# Fitting a minibinder to a bacterial histidine kinase

The surface this binder covers on a bacterial histidine kinase combines a helix, neighbouring strands and a connecting loop. Hydrophobic side chains line its middle, and arginines stand around its edges.

Target sequence: MDEASIAAAILSGPDAIIAADRDGVVTFWNAGAQRIFGFTAEQAVGESLDLIIPERLRARHWAGWKQVMATGQSRYGTGDLLAVPALRQDGTRISVEFTIHPLRDENGDMAGFAATLRDVTARFEETRQLRRQLAALS

The binder has 64 residues in three helices, with the second lying across this surface.

Starting binder sequence: PTKEEYVEELMRRARKLIDEGDLDEDERALAVYAYMDLKILGGNASDEFLDEIEEQIDEFEAQQ

Co-folded model of the target and the binder:
């Protein structure tokens, strides 16, 4: 079994996977990403990640992105997955968890990020509802 | 405290807001972005960037 065969299976599998270049322009968008966000690869590839980021959150997102690209450093490892809001093509807000992986070119220089994503909207809403109910009983 | 210790303290404060704070959805997301940026960058973040993150955290803590 070779790594190329494993990668092909994962990239074509049910999990949402996207990639973007140093400028945050989408370079890869699989069927899983189409399922959770609504955009086809044809619609998403070549577009800014802004297409899935709520407007109020964009400035903070890009400030962090700029810092990571400027330093070329990423300490992101295994650990906590935290949900953030994202937008579907129809404007619906969803909650996604994601793991980010640096992409490096042949020289080892930062070329962008790949991400695996999960739509956790139902779980996120249930957790927030329970926390609000508990706070109301205080 | 070292810069790394400062970053770790900011991460702890942000995580408390995320887990326990009374924040709306966008405010919580901003706290999550702050936490993730701190985790990814650690001591490599510029001082100006860390000051901006702490200002955001201060604002959310004051709302509690």
């Amino acid at each position: 079994m070779d790594e190329a065969s494993i990668a092909a299976a994962i990239l074509s599998g049910p999990d949402a996977i996207i990639a973007a270049d140093r400028d945050g322009v989408v370079t890869f968008w699989n069927a899983g990403a189409q399922r959770i966000f609504g955009f086809t690869a044809e619609q998403a590839v070549g577009e800014s990640l802004d297409l899935i980021i709520p407007e109020r959150l964009r400035a903070r997102h890009w400030a962090g992105w700029k810092q990571v690209m400027a330093t070329g450093q990423s300490r992101y490892g295994t650990g906590d997955l935290l949900a953030v809001p994202a937008l579907r093509q129809d404007g619906t807000r969803i909650s996604v968890e994601f793991t980010i992986h640096p992409l490096r070119d042949e020289n080892g220089d930062m070329a962008g990020f790949a991400a695996t994503l999960r739509d956790v909207t139902a779980r996120f809403e249930e957790t927030r509802q329970l926390r609000r109910q508990l706070a109301a009983l205080s | 405290p070292t810069k790394e210790e400062y970053v770790e303290e900011l991460m702890r404060r942000a995580r408390k807001l995320i887990d326990e704070g009374d924040l709306d959805e966008d405010e919580r997301a901003l706290a999550v972005y702050a936490y993730m940026d701190l985790k990814i960058l650690g001591g490599n973040a510029s001082d100006e960037f860390l000051d901006e993150i702490e200002e955001q955290i201060d604002e959310f803590e004051a709302q509690q």

All structures and binding changes here are computed predictions, not measurements. Each design adds substitutions to the binder in the best design so far and is compared with it.

## The central helix

For the M36L/L41E variant, predicted binding strength shrinks. The binder's Met36 rests against target Phe98, whereas Leu36 only grazes target Tyr76. Glu41 keeps the leucine's contacts with target Gln67 and Val68 and adds hydrogen bonds, but binder Ser46 loses its bond to Gln67. Either the lost contacts or a charge beside hydrophobic Val68 could be responsible.

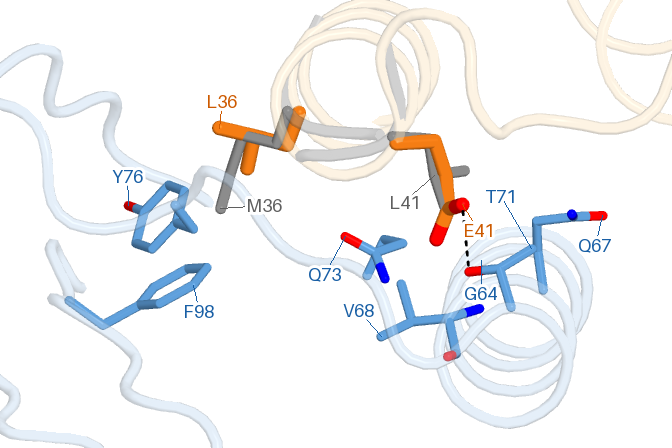
M36L and L41E, with old side chains in gray, new ones in orange and target residues, including Gln67, Val68 and Phe98, in blue. Here and below, any dashes link polar atoms that lie close in one sampled model; the description keeps to bonds found in a majority of the models.

Following R28K/Y33F/Y35F, modelled binding is reduced. Lys28 escapes the arginine's like-charge encounter with target Arg131, and Phe33 retains the tyrosine's partners while adding target Val84. Phe35, however, lacks the hydroxyl that hydrogen-bonds to target Asp80, a plausible cost. The starting design stays.

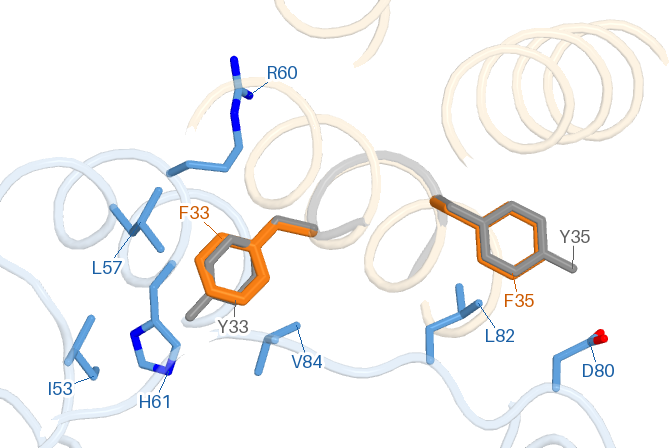
Y33F and Y35F near target Leu57, His61, Asp80 and Leu82.

With E25D/E27D/I40M in place, the target is predicted to be engaged better than by the starting design. Where the glutamates make only glancing contact, Asp25 and Asp27 form salt bridges with target Arg128 and Arg56, respectively. Met40 keeps the backbone hydrogen bond to target Arg75 and trades contact with target Ser74 for hydrophobic Ile100. Charge pairing and methionine's longer reach may both help, and all three substitutions carry forward.

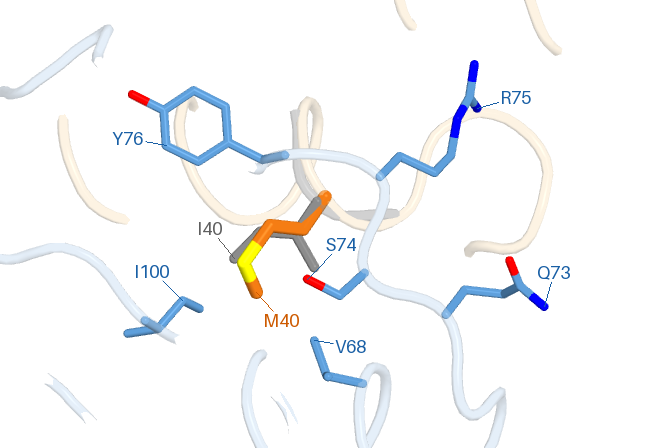
I40M among target Val68, Arg75, Tyr76 and Ile100.

## Along the target's helix and loop

The M36T/F49L variant is dropped, as it is expected to bind less well. Short, polar Thr36 no longer reaches target Phe98. The binder's Phe49 lies across target Arg60, Ala63, Gly64 and Gln67, while Leu49 retains only Gln67. Both substitutions seem to leave useful surface uncovered.

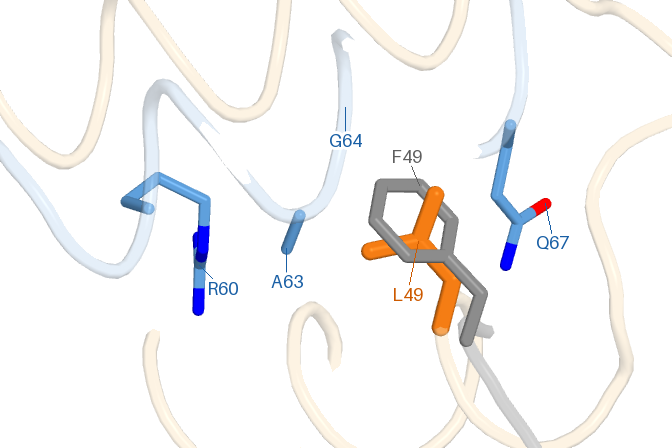
F49L beside target Arg60, Ala63, Gly64 and Gln67.

For R28K/G43E/I53W, computed binding strength stays about the same. The new residues behave much like the old: Lys28 sits near target Arg131, Glu43 skims target Arg75, and Trp53 leans on target Arg60. Elsewhere, binder Glu4 loses its salt bridge to Arg75 while binder Glu52 gains a backbone hydrogen bond to Arg60. The substitutions are not kept.

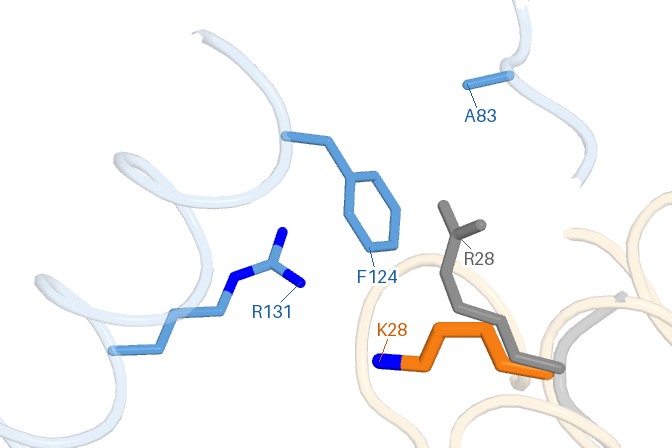
R28K with target Ala83, Phe124 and Arg131.

Following D25M/V32A/L41F, predicted binding is greatly reduced. Met25 replaces the salt bridge to target Arg128 with packing against it and Phe124, Ala32 loses the valine's contact with target Val84, and Phe41 exchanges target Thr71 for Gly64. Binder Tyr35 also loses its hydrogen bond to target Asp80. New contacts elsewhere apparently cannot compensate, though no single substitution can be blamed.

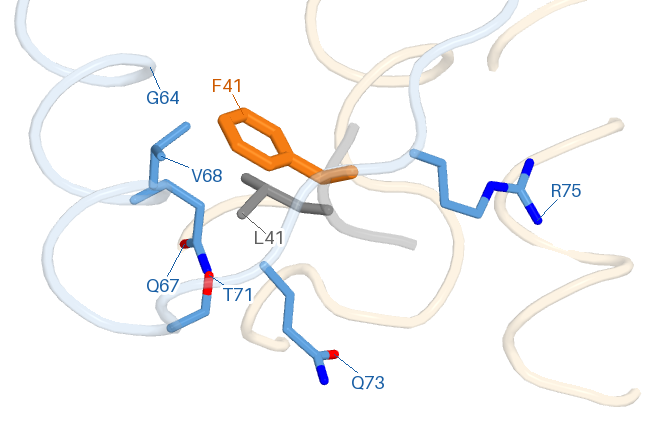
L41F near target Gly64, Gln67, Val68 and Thr71.

With D37S/E52S in place, the modelled binder engages the target better than the best design so far. Ser37 gives up the aspartate's salt bridge to target Arg60, while Ser52 hydrogen-bonds to that arginine from the third helix, where Glu52 has no lasting contact. Burying a carboxylate means stripping away its water, so the old bridge may cost more than it returns. Both serines are kept.

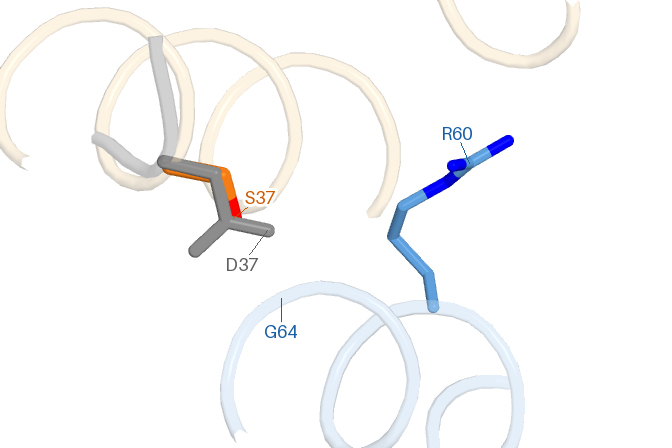
D37S beside target Arg60 and Gly64.

The R28Y/N44A variant is discarded, with far weaker predicted binding. Tyr28 removes the like charge near target Arg131 but finds no stable partner, and Ala44 loses the asparagine's hold on target Thr71 and Gln73. The whole binder shifts, giving up contacts with target Val68, Leu82 and Val84, which may explain the size of the loss.

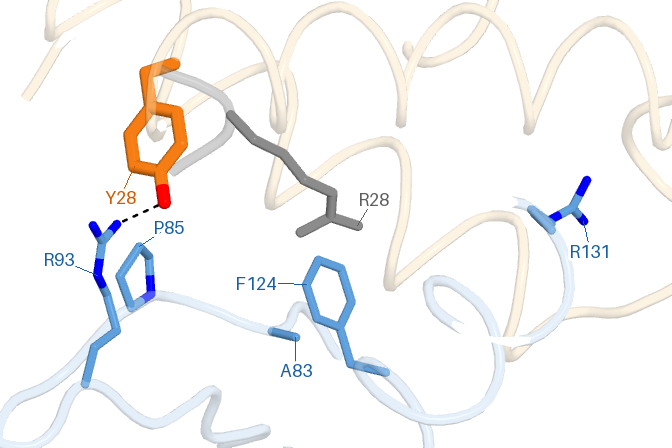
R28Y near target Ala83, Phe124 and Arg131.

## The hydrophobic middle

For the Y33L/M36L variant, predicted binding strength holds about level. Leu33 keeps target Leu57 and Arg60 but loses His61, and this time Leu36 does reach target Phe98, though it loses Tyr76. An aromatic ring at binder position 33 thus appears dispensable. The best design so far is unchanged.

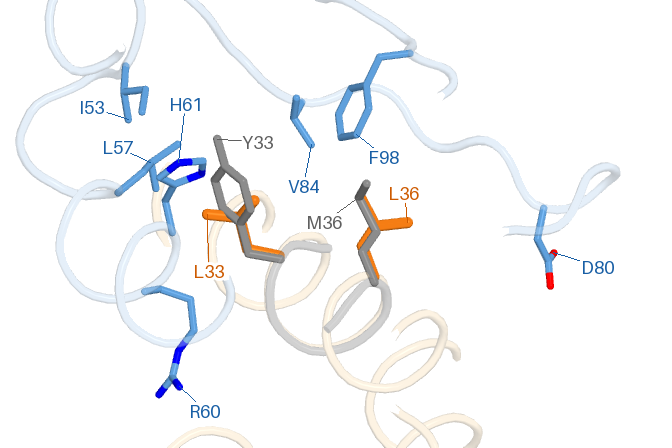
Y33L and M36L with target Leu57, Arg60, His61 and Phe98.

Following Y33H/M40L, computed binding is sharply reduced. The more polar His33 loses target Leu57. Leu40 preserves the backbone bond to target Arg75 and contact with Ile100, but lacks methionine's contacts with target Val68, Tyr76 and Phe113. A flexible, unbranched chain may fill this pocket better, although His33 could share the blame.

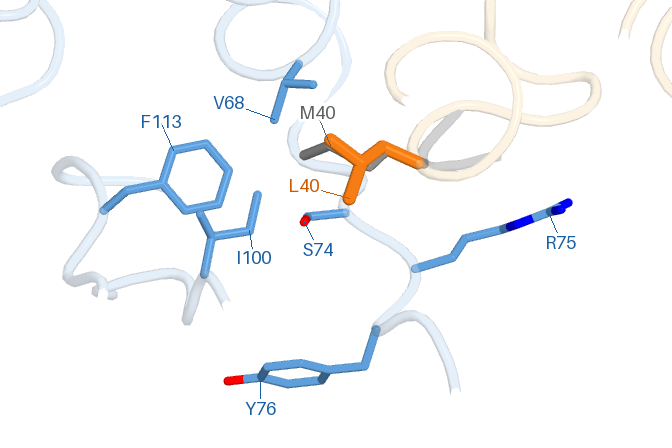
M40L among target Val68, Tyr76, Ile100 and Phe113.

## The arginine rim

With D19E/D27W in place, the target is expected to be engaged less well. Glu19, like the aspartate before it, only brushes target Arg131. Trp27 forfeits the salt bridge to target Arg56 and gains nothing lasting, making it the likelier cause.

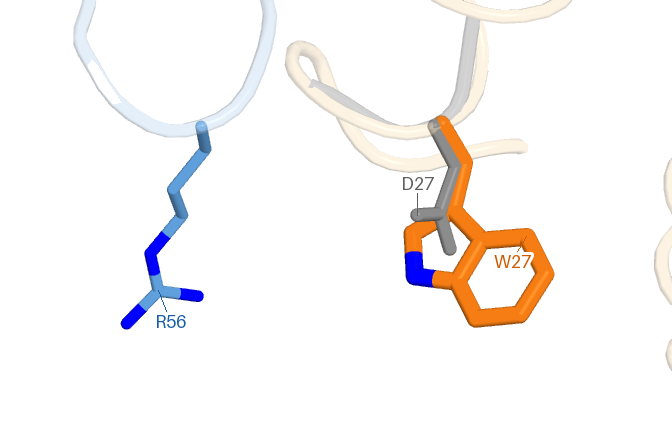
D27W beside target Arg56.

The E9S/D25E/F49H variant brings no clear predicted gain or loss and is not adopted. Binder position 9 stays out of contact. Glu25 swaps the salt bridge to target Arg128 for packing against target Pro85 and Phe124, suggesting that this bridge is replaceable. His49 loses target Gly64 but still lays a ring against Ala63 and Gln67.

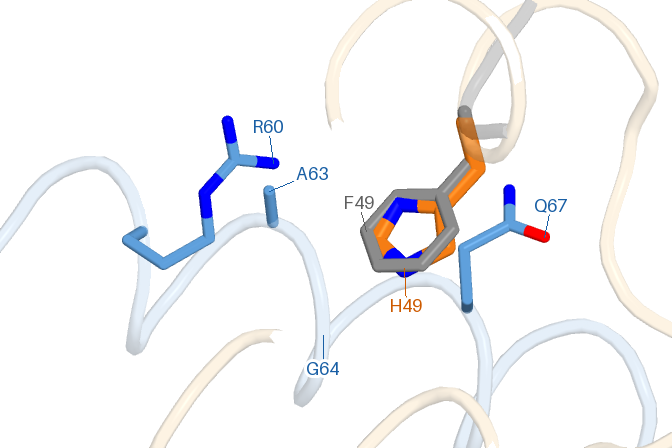
F49H near target Ala63, Gly64 and Gln67.

For L30Y/Q56R, modelled binding strength falls steeply. Tyr30 hydrogen-bonds to target Arg60 but abandons the leucine's contact with target Leu57. The binder's new Arg56 loses the glutamine's hydrogen bond to Arg60, and binder Ser52 and Ile53 let go of it too. Extra bulk, added positive charge or both may disrupt the cluster around this target arginine.

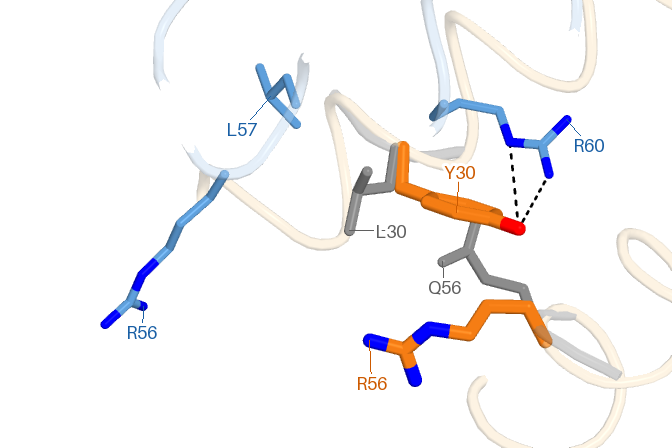
Binder substitutions L30Y and Q56R with target Arg56, Leu57 and Arg60.

Following D26Q/R28L, predicted binding is much reduced. The binder's Asp26 forms salt bridges with target Arg56 and Arg93, whereas neutral Gln26 touches and hydrogen-bonds to Arg56 alone. Leu28 sheds the like charge near target Arg131 and settles against Arg128. The missing acid is the simplest explanation, though its effect is not isolated.

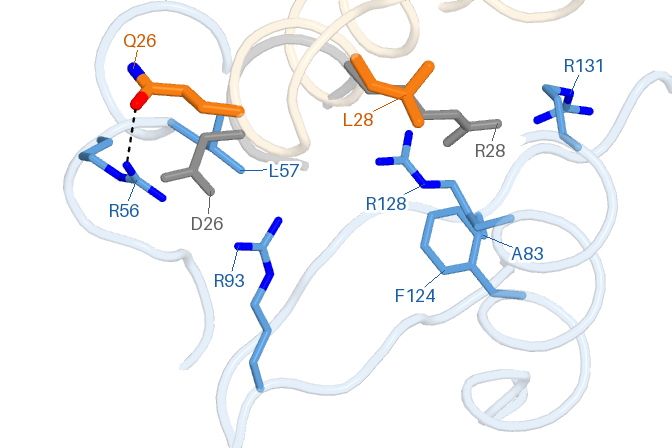
D26Q and R28L among target Arg56, Arg93, Arg128 and Arg131.

## Around target Leu57 and Pro85

With A29G/Y33L in place, the target is predicted to be engaged better than by the best design so far. Gly29 touches target Leu57 and Pro85 more lightly than alanine does, while Leu33 covers target Leu57, Arg60 and His61, as the tyrosine does. Binder Asp26 now reaches Leu57, and binder Arg28 hydrogen-bonds to the backbone of target Ala83. The smaller pair may let the helix seat more snugly, even though binder Asp25 comes near the like-charged target Glu125. Both substitutions carry forward.

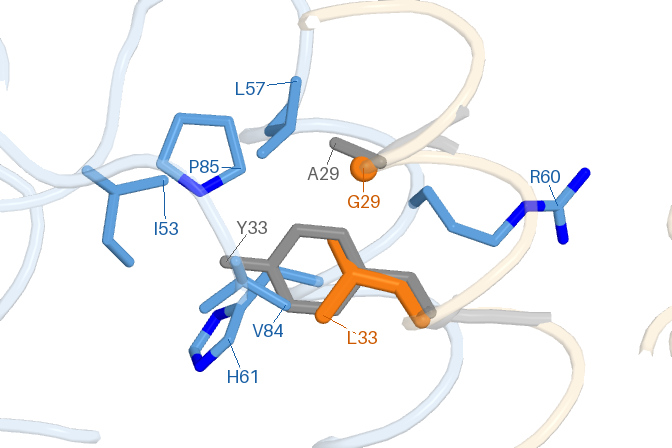
A29G and Y33L near target Leu57, Arg60, His61 and Pro85.

The G29W/A45S/I53W variant is dropped, as its computed binding is far worse. Trp29 presses against target Leu57 and Pro85, while binder Asp24 loses a salt bridge to target Arg56 and binder Asp26 leaves Leu57. Ser45 still just grazes target Gln67, and Trp53, tolerated in an earlier design, still meets target Arg60. Crowding at position 29 is therefore the leading suspect.

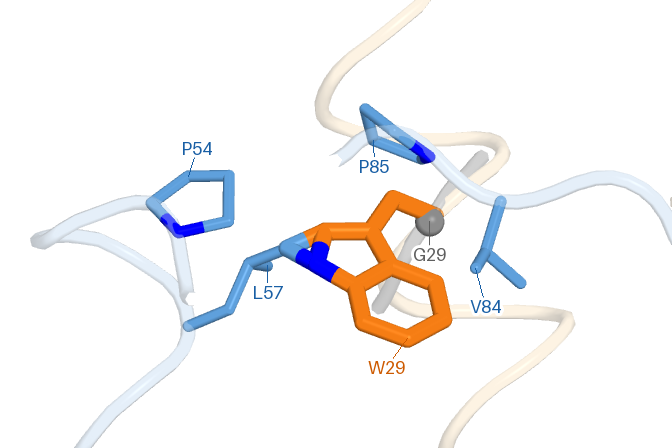
G29W beside target Pro54, Leu57, Val84 and Pro85.

For the L33T/G42W variant, predicted binding strength declines. Thr33 loses the leucine's contact with target Leu57. Trp42 rests against target Arg75, which glycine scarcely meets, but binder Glu4 loses its salt bridge to that arginine. Either loss could outweigh the added packing.

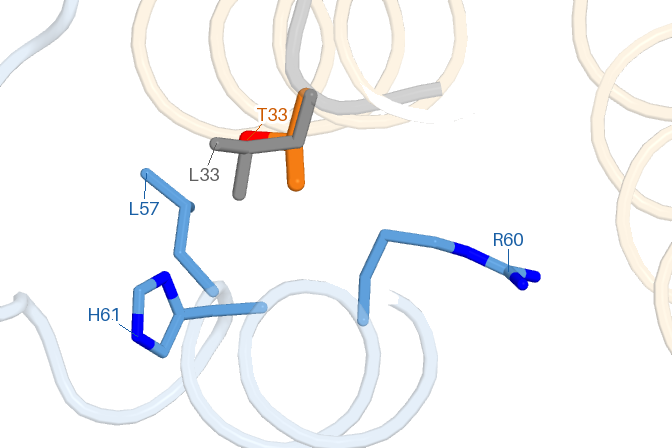
L33T with target Leu57, Arg60 and His61.

## The whole interface

The best design overall carries E25D/E27D/A29G/Y33L/D37S/I40M/E52S. It is predicted to bind far better than the starting design, and its interface is modelled with confidence.

Final binder sequence: PTKEEYVEELMRRARKLIDEGDLDDDDRGLAVLAYMSLKMLGGNASDEFLDSIEEQIDEFEAQQ

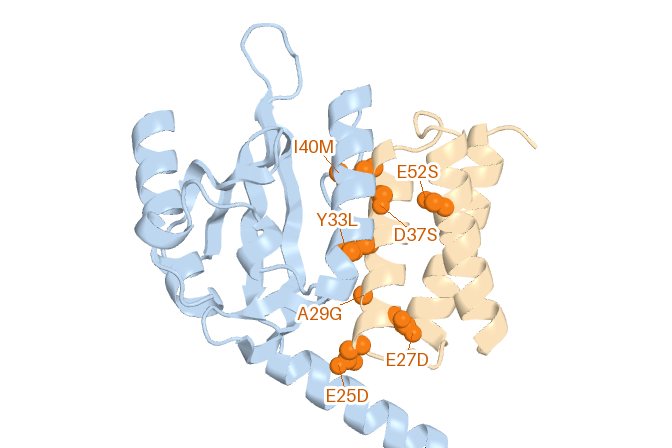
The final complex, with the target in pale blue, the binder in pale orange and side chains that differ from the start as orange spheres.

The predictions favor a hydrophobic stripe along the binder's central helix: Leu30 and Leu33 against target Leu57, Val32 against target Leu82 and Val84, Met36 reaching target Phe98, and Leu41 beside target Val68. Flexible Met40 suits the target pocket formed by Val68, Tyr76, Ile100 and Phe113. Binder position 29 seems best kept tiny, while position 49 suits a flat ring against the target's helix.

Around that stripe, they favor acids at binder positions 26 and 27 facing target Arg56, with Asp26 also reaching target Arg93. Neutral hydrogen-bonding residues serve elsewhere, with binder Ser52 and Gln56 meeting target Arg60, and binder Tyr35 meeting target Asp80. The binder's Asn44 may help anchor its loop.

Because every design changes several residues, these preferences remain inferences. Taken together, the predictions argue against bulk at binder position 29, short or polar replacements that lose target Leu57 or Phe98, removing the acids that face target Arg56, and adding positive charge beside target Arg60.